Target, 7,8-dihydroneopterin aldolase from a Lentisphaerota bacterium: MENYDVIRITNLSTNCIIGVLPHERTYPQRLVIGLELMCDFTVAGSSDDLADTVDYGALSQAAVAIAQKSECKLLERLATLLANHCLSYRGVKAVVVQLEKPDALPDGAVASVVMKRGGF

Starting nanobody, numbered sequentially along the chain: QVQLQESGGGLVQAGGSLRLSCKASGILVSRFAMTWYRQAPGKERELVALIWPSGRINTVDSVKGRFTISRDNVQNTVYLEMNNLKPEDTAVYYCNAANGITLRQYWGQGTQVTVSS

A model of the two together, with the target as the first chain:
């Protein structure tokens, strides 16, 4: 079992085309993205240098852009794209991606997909 | 057995109003994305208005401000209130129920709306 430090990004919200049904291909729906980036803060914790940590601001902006441009049919496909993006950052050893479609269920219910990738 | 039954269509003068109803049986309208489509002769079927299971609504720009979709979960019915009707609104209007989890879709038989000049 790996012992990681974690950068957690929650409630990263956007509107995008996601889903297979005709109404989902026609109208953007709200997508909520959660990311947990498994990292090692040892060097950044000593150096206090931005070069030694993950630029999670840029990572987050790019994650939203991927969701907005991908027009994926499956949440699993979008989660794969987002996981690969996160793993491309130096220092991200593993990632957990959570995707939710809040409009797809009644009465505040939320269905979500959770995907883990990398060195767990 | 799932059925969607449209009603309320007819012939109306331009500028007039109609209210379409879609009564559902065999499903709960609250659990489905409920959509009105229309198809004019020689044209492809197009989405007009949508109510998501969450209650969020979308309406196409060409009818925005004139058409309103609503849902009555007790009567298990979806409505399309059509005001200031124009000849280009002439079409067969269809009710659709779609579930994004099961990927099931159901269609009504359609109701004719004819708007005369």
């Amino acid at each position: 079992m790996e012992n990681y430090d974690v950068i957690r990004i929650t409630n990263l919200s956007t509107n995008c085309i996601i889903g297979v049904l005709p109404h989902e291909r026609t109208y953007p729906q709200r997508l909520v993205i959660g990311l947990e980036l498994m990292c090692d803060f040892t060097v950044a914790g000593s150096s206090d240098d931005l070069a030694d940590t993950v630029d999670y601001g840029a990572l987050s902006q790019a994650a939203v852009a991927i969701a907005q441009k991908s027009e994926c049919k499956l949440l699993e496909r979008l989660a794969t794209l987002l996981a690969n993006h996160c793993l491309s950052y130096r220092g991200v050893k593993a990632v957990v991606v959570q995707l939710e479609k809040p409009d797809a269920l009644p009465d505040g219910a939320v269905a979500s997909v959770v995907m883990k990738r990398g060195g767990f | 057995q799932v059925q969607l039954q449209e009603s309320g269509g007819g012939l109306v003068q331009a500028g007039g109003s109609l209210r379409l109803s879609c009564k559902a049986s065999g499903i709960l309208v609250s659990r489905f994305a409920m959509t009105w489509y229309r198809q004019a002769p020689g044209k492809e079927r197009e989405l007009v208005a949508l109510i998501w299971p969450s209650g969020r609504i979308n309406t196409v720009d060409s009818v925005k401000g004139r058409f309103t979709i609503s849902r009555d979960n007790v009567q298990n019915t979806v409505y399309l209130e059509m005001n200031n009707l124009k000849p280009e609104d002439t079409a067969v209007y269809y009710c659709n129920a779609a579930n994004g989890i099961t990927l099931r879709q159901y269609w009504g038989q359609g109701t004719q709306v004819t708007v005369s000049s």

None of these binders was made or assayed; all structures and outcomes are computed predictions.

## Candidate 1: W52→Y

The binder's W52, in CDR2, lay against the target's H23, E24, Q29 and D103. With tyrosine there, the candidate scored level with the parent sequence (the best design so far) and was not kept. Y52 retained only D103, but binder Y37 gained a hydrogen bond to the target's H23 backbone, perhaps offsetting the loss.

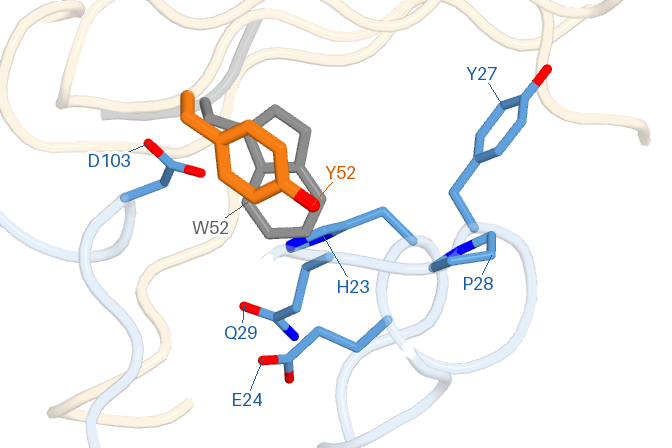
W52→Y, with the old side chain gray, the new one orange, and target residues including H23, E24 and D103 blue. The close-ups each come from a single predicted structure, whose polar contacts are dashed; a bond that most other predictions lack is treated as absent in the text.

## Candidate 2: L50→P, P53→G, R56→D, A98→V

In CDR2, L50 touched target H23 and Y27, P53 covered target A104 to P106, and R56 formed a salt bridge with target D103; A98 in CDR3 grazed target L21 and H23. The candidate scored far below the parent sequence. No reliable complex emerged. An acid facing D103 or an altered backbone could be responsible, but the substitutions cannot be separated.

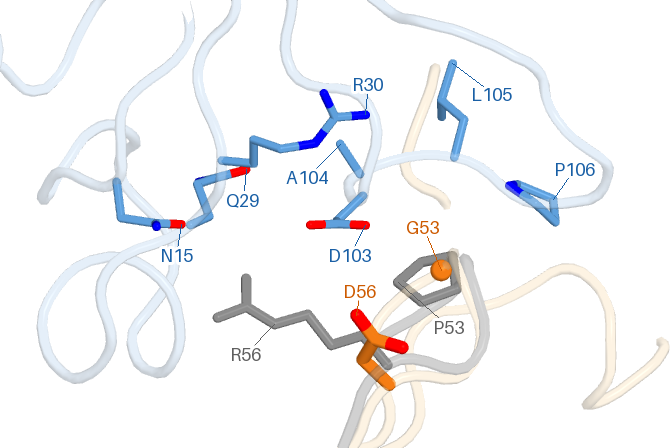
P53→G and R56→D near target R30, D103 and P106.

## Candidate 3: P53→H

Binder P53 rested on target A104, L105 and P106. Histidine scored about the same and was set aside. It gave up P106 but hydrogen-bonded to the backbone of target D103 and A104, apparently an even trade.

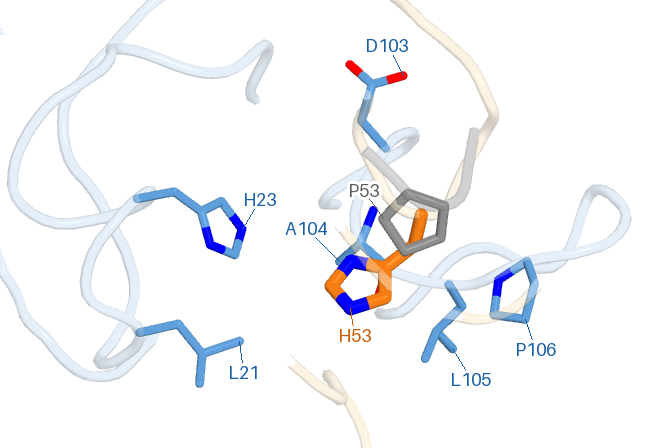
P53→H beside target D103 to P106.

## Candidate 4: Q105→E

Q105 in CDR3 contacted target L21 and P22. Glutamate made no clear difference, so the parent sequence stayed. E105 only brushed P22, while binder I101 reached target A104, suggesting that the glutamine's contacts were dispensable.

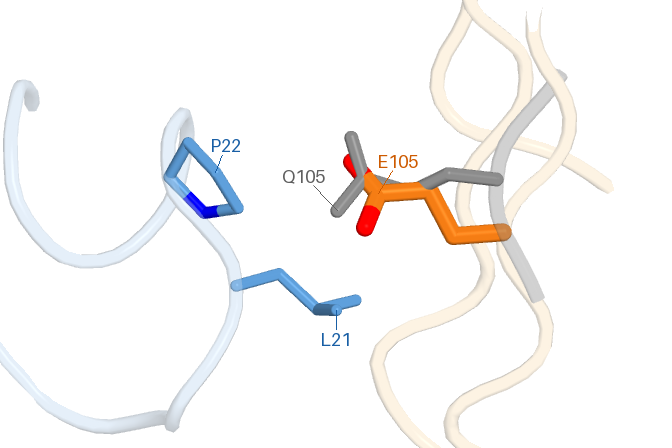
Q105→E with target L21 and P22.

## Candidate 5: A33→Y

The small A33 in CDR1 sat against target H23. Tyrosine scored below the parent sequence. It added packing with target L21 and A104 and a hydrogen bond to E24, but the binder's framework lost a contact with target T26 and a hydrogen bond to Y27. The ring may have gained its contacts by displacing its neighbours.

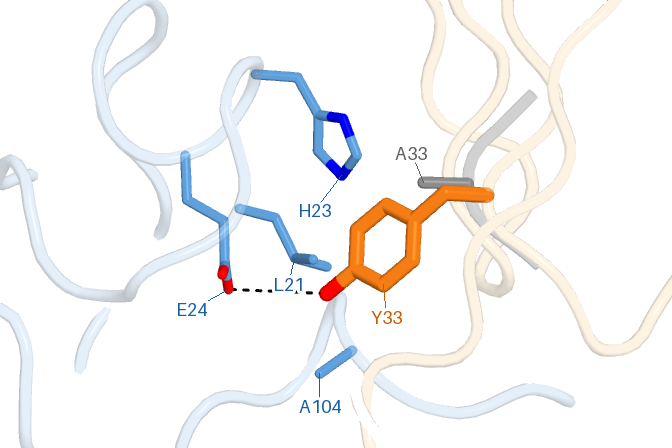
A33→Y among target L21, H23, E24 and A104.

## Candidate 6: L50→Y

Binder L50 leaned on target H23 and Y27. Swapping it for tyrosine put the candidate below the parent sequence. The binder could not be placed with confidence, so crowding by the larger ring is only a guess.

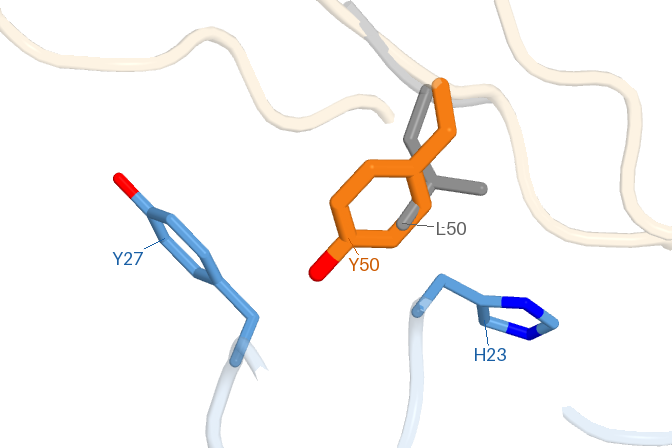
L50→Y beside target H23 and Y27.

## Candidate 7: G100→Q

G100 in CDR3 scarcely reached target L21. Glutamine scored above the parent sequence and was carried forward. Q100 settled against target A104, binder A98 met target L21, and binder R31 formed a salt bridge with target D107, although some contacts with target Y27 disappeared. The side chain probably filled space that glycine had left empty.

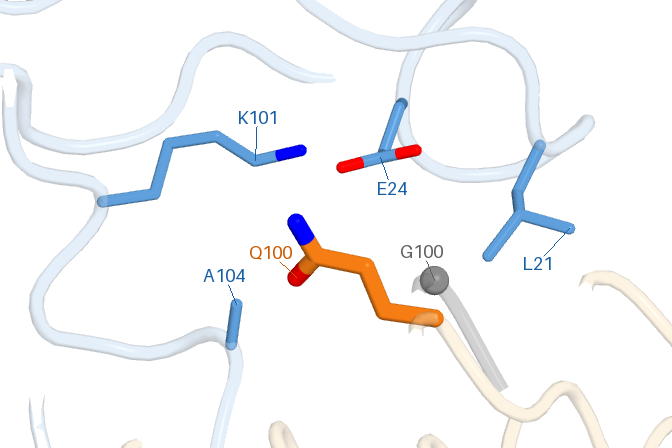
G100→Q among target L21, E24, K101 and A104.

## Candidate 8: S30→M, L50→I, A98→S, Q100→L

S30 in CDR1 skimmed target P106, while binder L50, A98 and Q100 touched target H23, L21 and A104, respectively. Together the substitutions scored far below the parent sequence. Without a dependable model of the complex, the cause remained unclear.

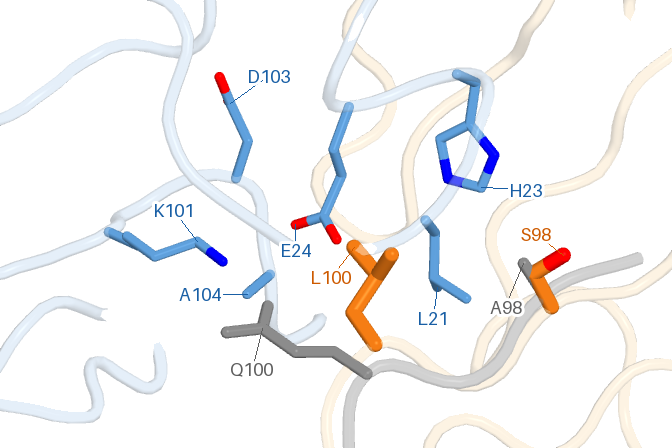
Q100→L and A98→S near target L21, H23 and A104.

## Candidate 9: P53→R, S54→V, R56→W, A98→P

Binder P53, S54 and R56 gripped the target's D103 to P106 loop through packing, hydrogen bonds and a salt bridge, and binder A98 touched target L21. This candidate fell far below the parent sequence. Its placement was uncertain, plausibly because three residues holding one loop became bulkier at once, though the proline may also have contributed.

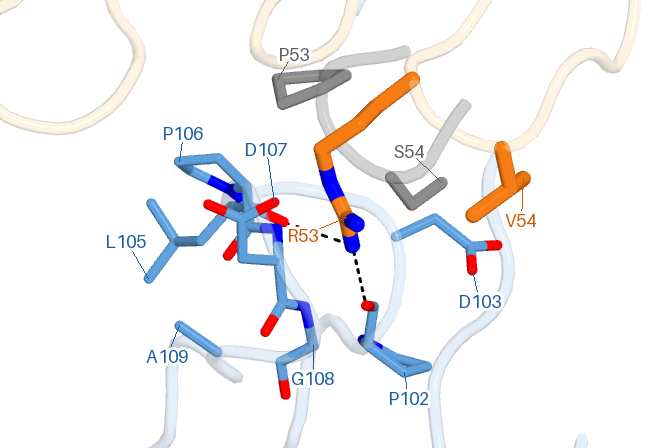
P53→R and S54→V near target D103, L105 and P106.

## Candidate 10: S54→A, T59→I, A98→Y, L103→Y

In CDR2, S54 hydrogen-bonded to target D103 and T59 grazed target Y27. In CDR3, A98 and L103 shared target L21, with L103 also touching target V20. The combination scored below the parent sequence. A54 kept the backbone hydrogen bond but lacked the hydroxyl for the other, Y103 lost V20, and Y98 spread over target L21 to H23. The losses may have outweighed the added packing.

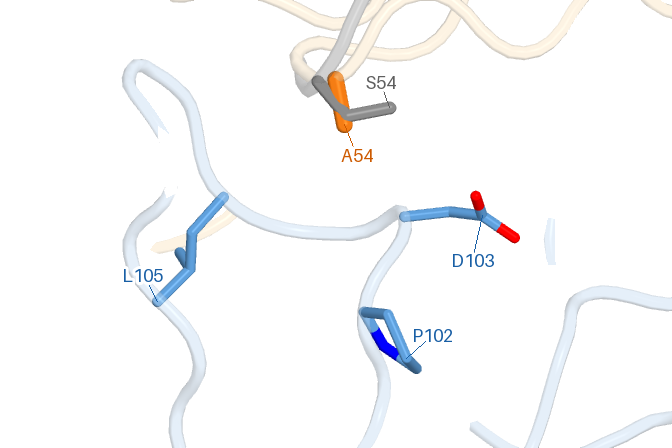
S54→A beside target P102, D103 and L105.

## Candidate 11: T59→I

Binder T59, in marginal contact with target Y27, was now changed alone. The candidate scored on a par with the parent sequence and was not adopted. Isoleucine stayed equally peripheral, which suggests that the previous decline came from the other substitutions.

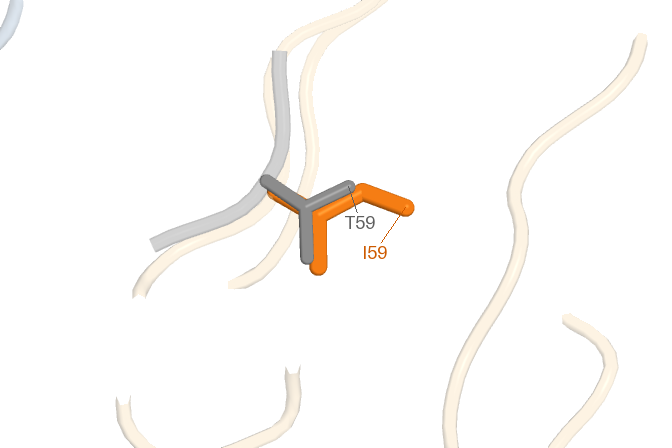
T59→I, with no target residue close enough to draw.

## Candidate 12: Q100→Y

Binder Q100 lay against target A104. Tyrosine scored roughly level, and glutamine remained. The ring also reached target K101, L105 and A111; the contacts do not explain why this broader packing brought no gain.

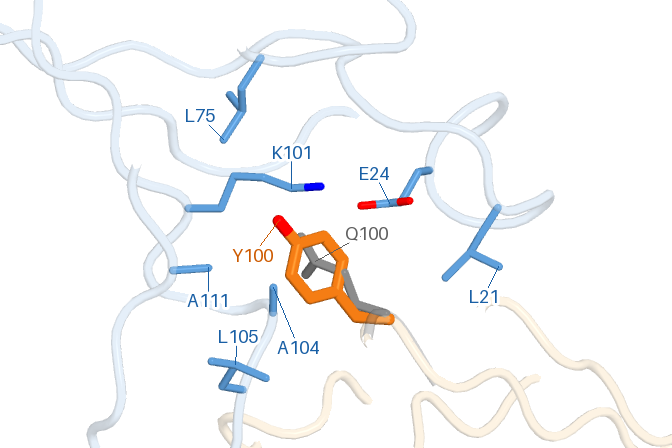
Q100→Y among target K101, A104, L105 and A111.

## Candidate 13: W52→Y

Binder W52 still touched target H23, E24, Q29 and D103, but the parent sequence now carried Q100. This time tyrosine scored above it and was kept. Y52 again held only D103, while Q100 gained packing with H23 and E24 and a hydrogen bond to H23. The smaller ring likely freed room that glutamine could use and the earlier glycine could not. A substitution's value can depend on its neighbours.

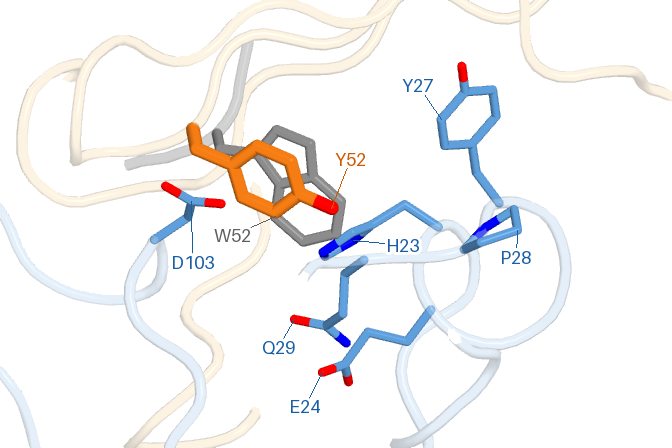
W52→Y near target H23, E24, Q29 and D103.

## Candidate 14: S54→F

Binder S54 hydrogen-bonded to target D103 through both backbone and side chain. Phenylalanine scored far below the parent sequence. No convincing arrangement was found, probably because the ring both removed the hydroxyl and obstructed the close approach of the two backbones.

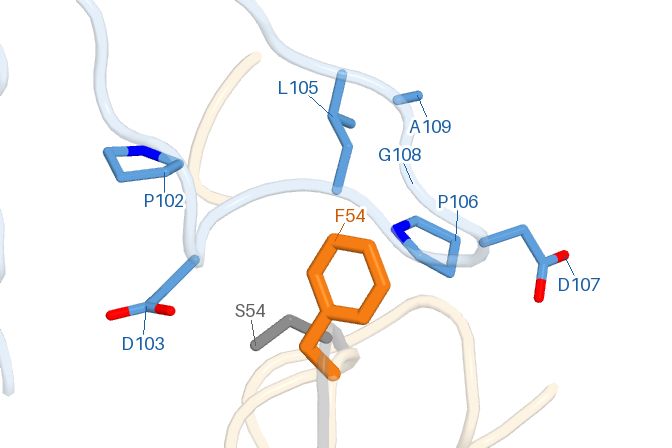
S54→F near target P102, D103 and L105.

## Candidate 15: L50→D

By now binder L50 packed only against target H23. With aspartate, the candidate scored below the parent sequence. D50 hardly reached H23, although binder Y52 picked up that contact. Partly burying a charge without a good partner may have been the cost.

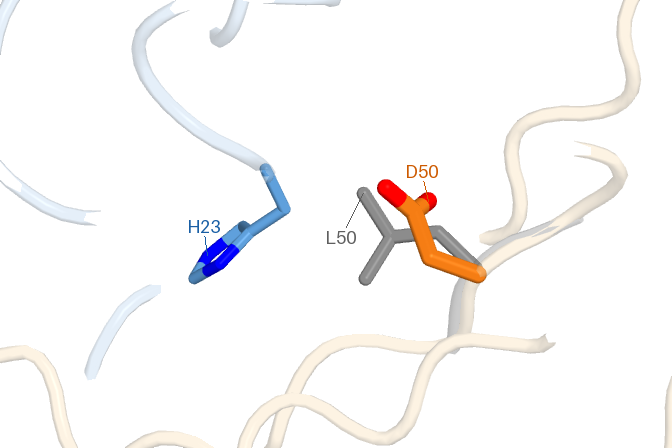
L50→D beside target H23.

## Candidate 16: S30→R, F32→Y, L50→N, Q105→E

In CDR1, S30 brushed target P106 and F32 had no consistent partner; binder L50 touched target H23, and binder Q105 touched target P22. The candidate scored above the parent sequence, and all four substitutions were carried forward.

The binder's new R30 packed against P106 and formed a salt bridge with target D107. Y32 remained without steady contact, N50 only grazed H23 as binder Y52 took it up, and E105 kept P22. Binder R56 lost its salt bridge, and Q100 its hydrogen bond to H23. The new charge pair is a plausible source of the gain, but it was never isolated.

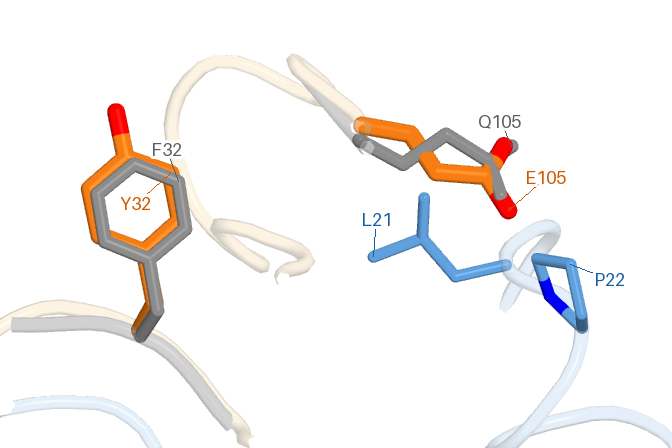
Q105→E and F32→Y, with target L21 and P22.

## Candidate 17: R104→E

R104 in CDR3 made no lasting contact with the target. Reversing its charge left the candidate about even with the parent sequence, which was retained. E104 found no partner either, consistent with a position outside the interface. Binder R56 regained its salt bridge with target D103, without evident benefit.

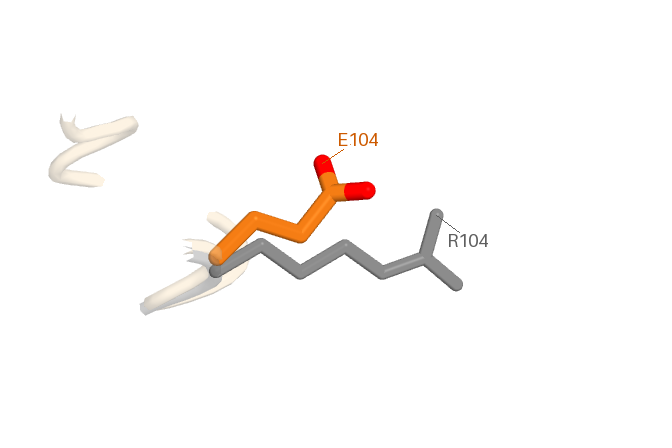
R104→E, with no target residue near enough to show.

## Candidate 18: Q100→P

Binder Q100 now nestled among target L21, H23, E24 and A104, hydrogen-bonding to E24 and Q29. Proline scored below the parent sequence. It touched only target A104 and L105. Losing the amide's hydrogen bonds probably mattered, and proline may also have constrained the loop.

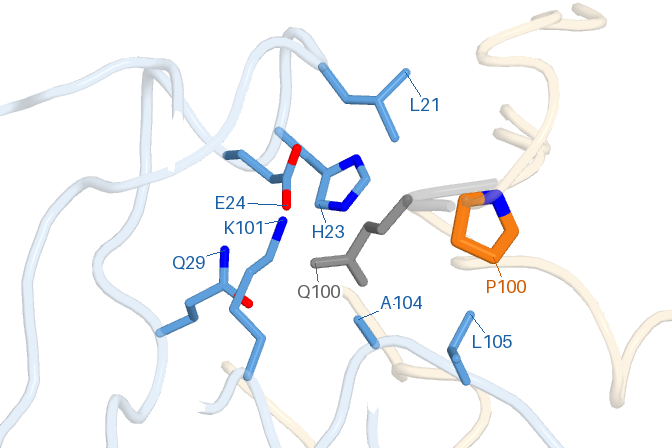
Q100→P among target H23, E24, Q29, A104 and L105.

## The final design

Candidate 16 was the best overall and scored far above the starting nanobody. It carried S30→R, F32→Y, L50→N, W52→Y, G100→Q and Q105→E.

Final sequence: QVQLQESGGGLVQAGGSLRLSCKASGILVRRYAMTWYRQAPGKERELVANIYPSGRINTVDSVKGRFTISRDNVQNTVYLEMNNLKPEDTAVYYCNAANQITLREYWGQGTQVTVSS

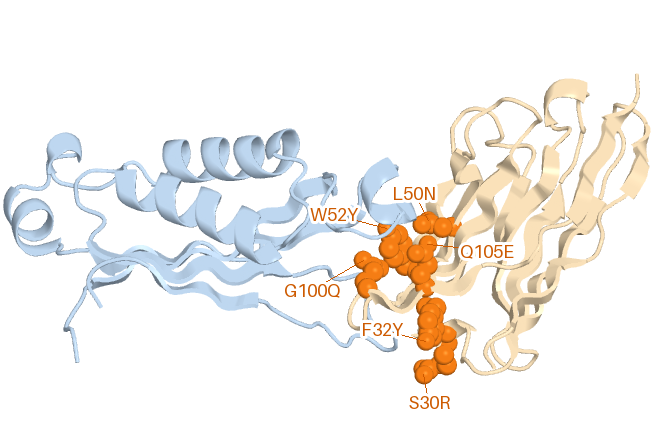
The final complex, with the target pale blue, the binder pale orange and the changed side chains as orange spheres.

## What this target wants

The predictions favor a binder that spans two target stretches, V20 to Q29 and D103 to D107. Between them, they favor glutamine at binder position 100, offering both packing and hydrogen bonds, paired with tyrosine at 52.

Along the second stretch, the models favor a small hydrogen-bonding serine at binder position 54 against target D103, proline or histidine at 53, and possibly arginine at 30 facing target D107. Along the first, they place the binder's nonpolar A98 and L103 against target L21, its small A33 against target H23, and its framework residues Y37, L47 and V60 around target H23 and Y27.

They disfavor aromatic bulk at binder positions 33, 50 and especially 54, proline at 100, and aspartate at 50, where neutral asparagine was accommodated alongside other changes. Extra contacts alone did not reliably improve predicted binding: a side chain apparently also needs to leave room for its neighbours to make theirs.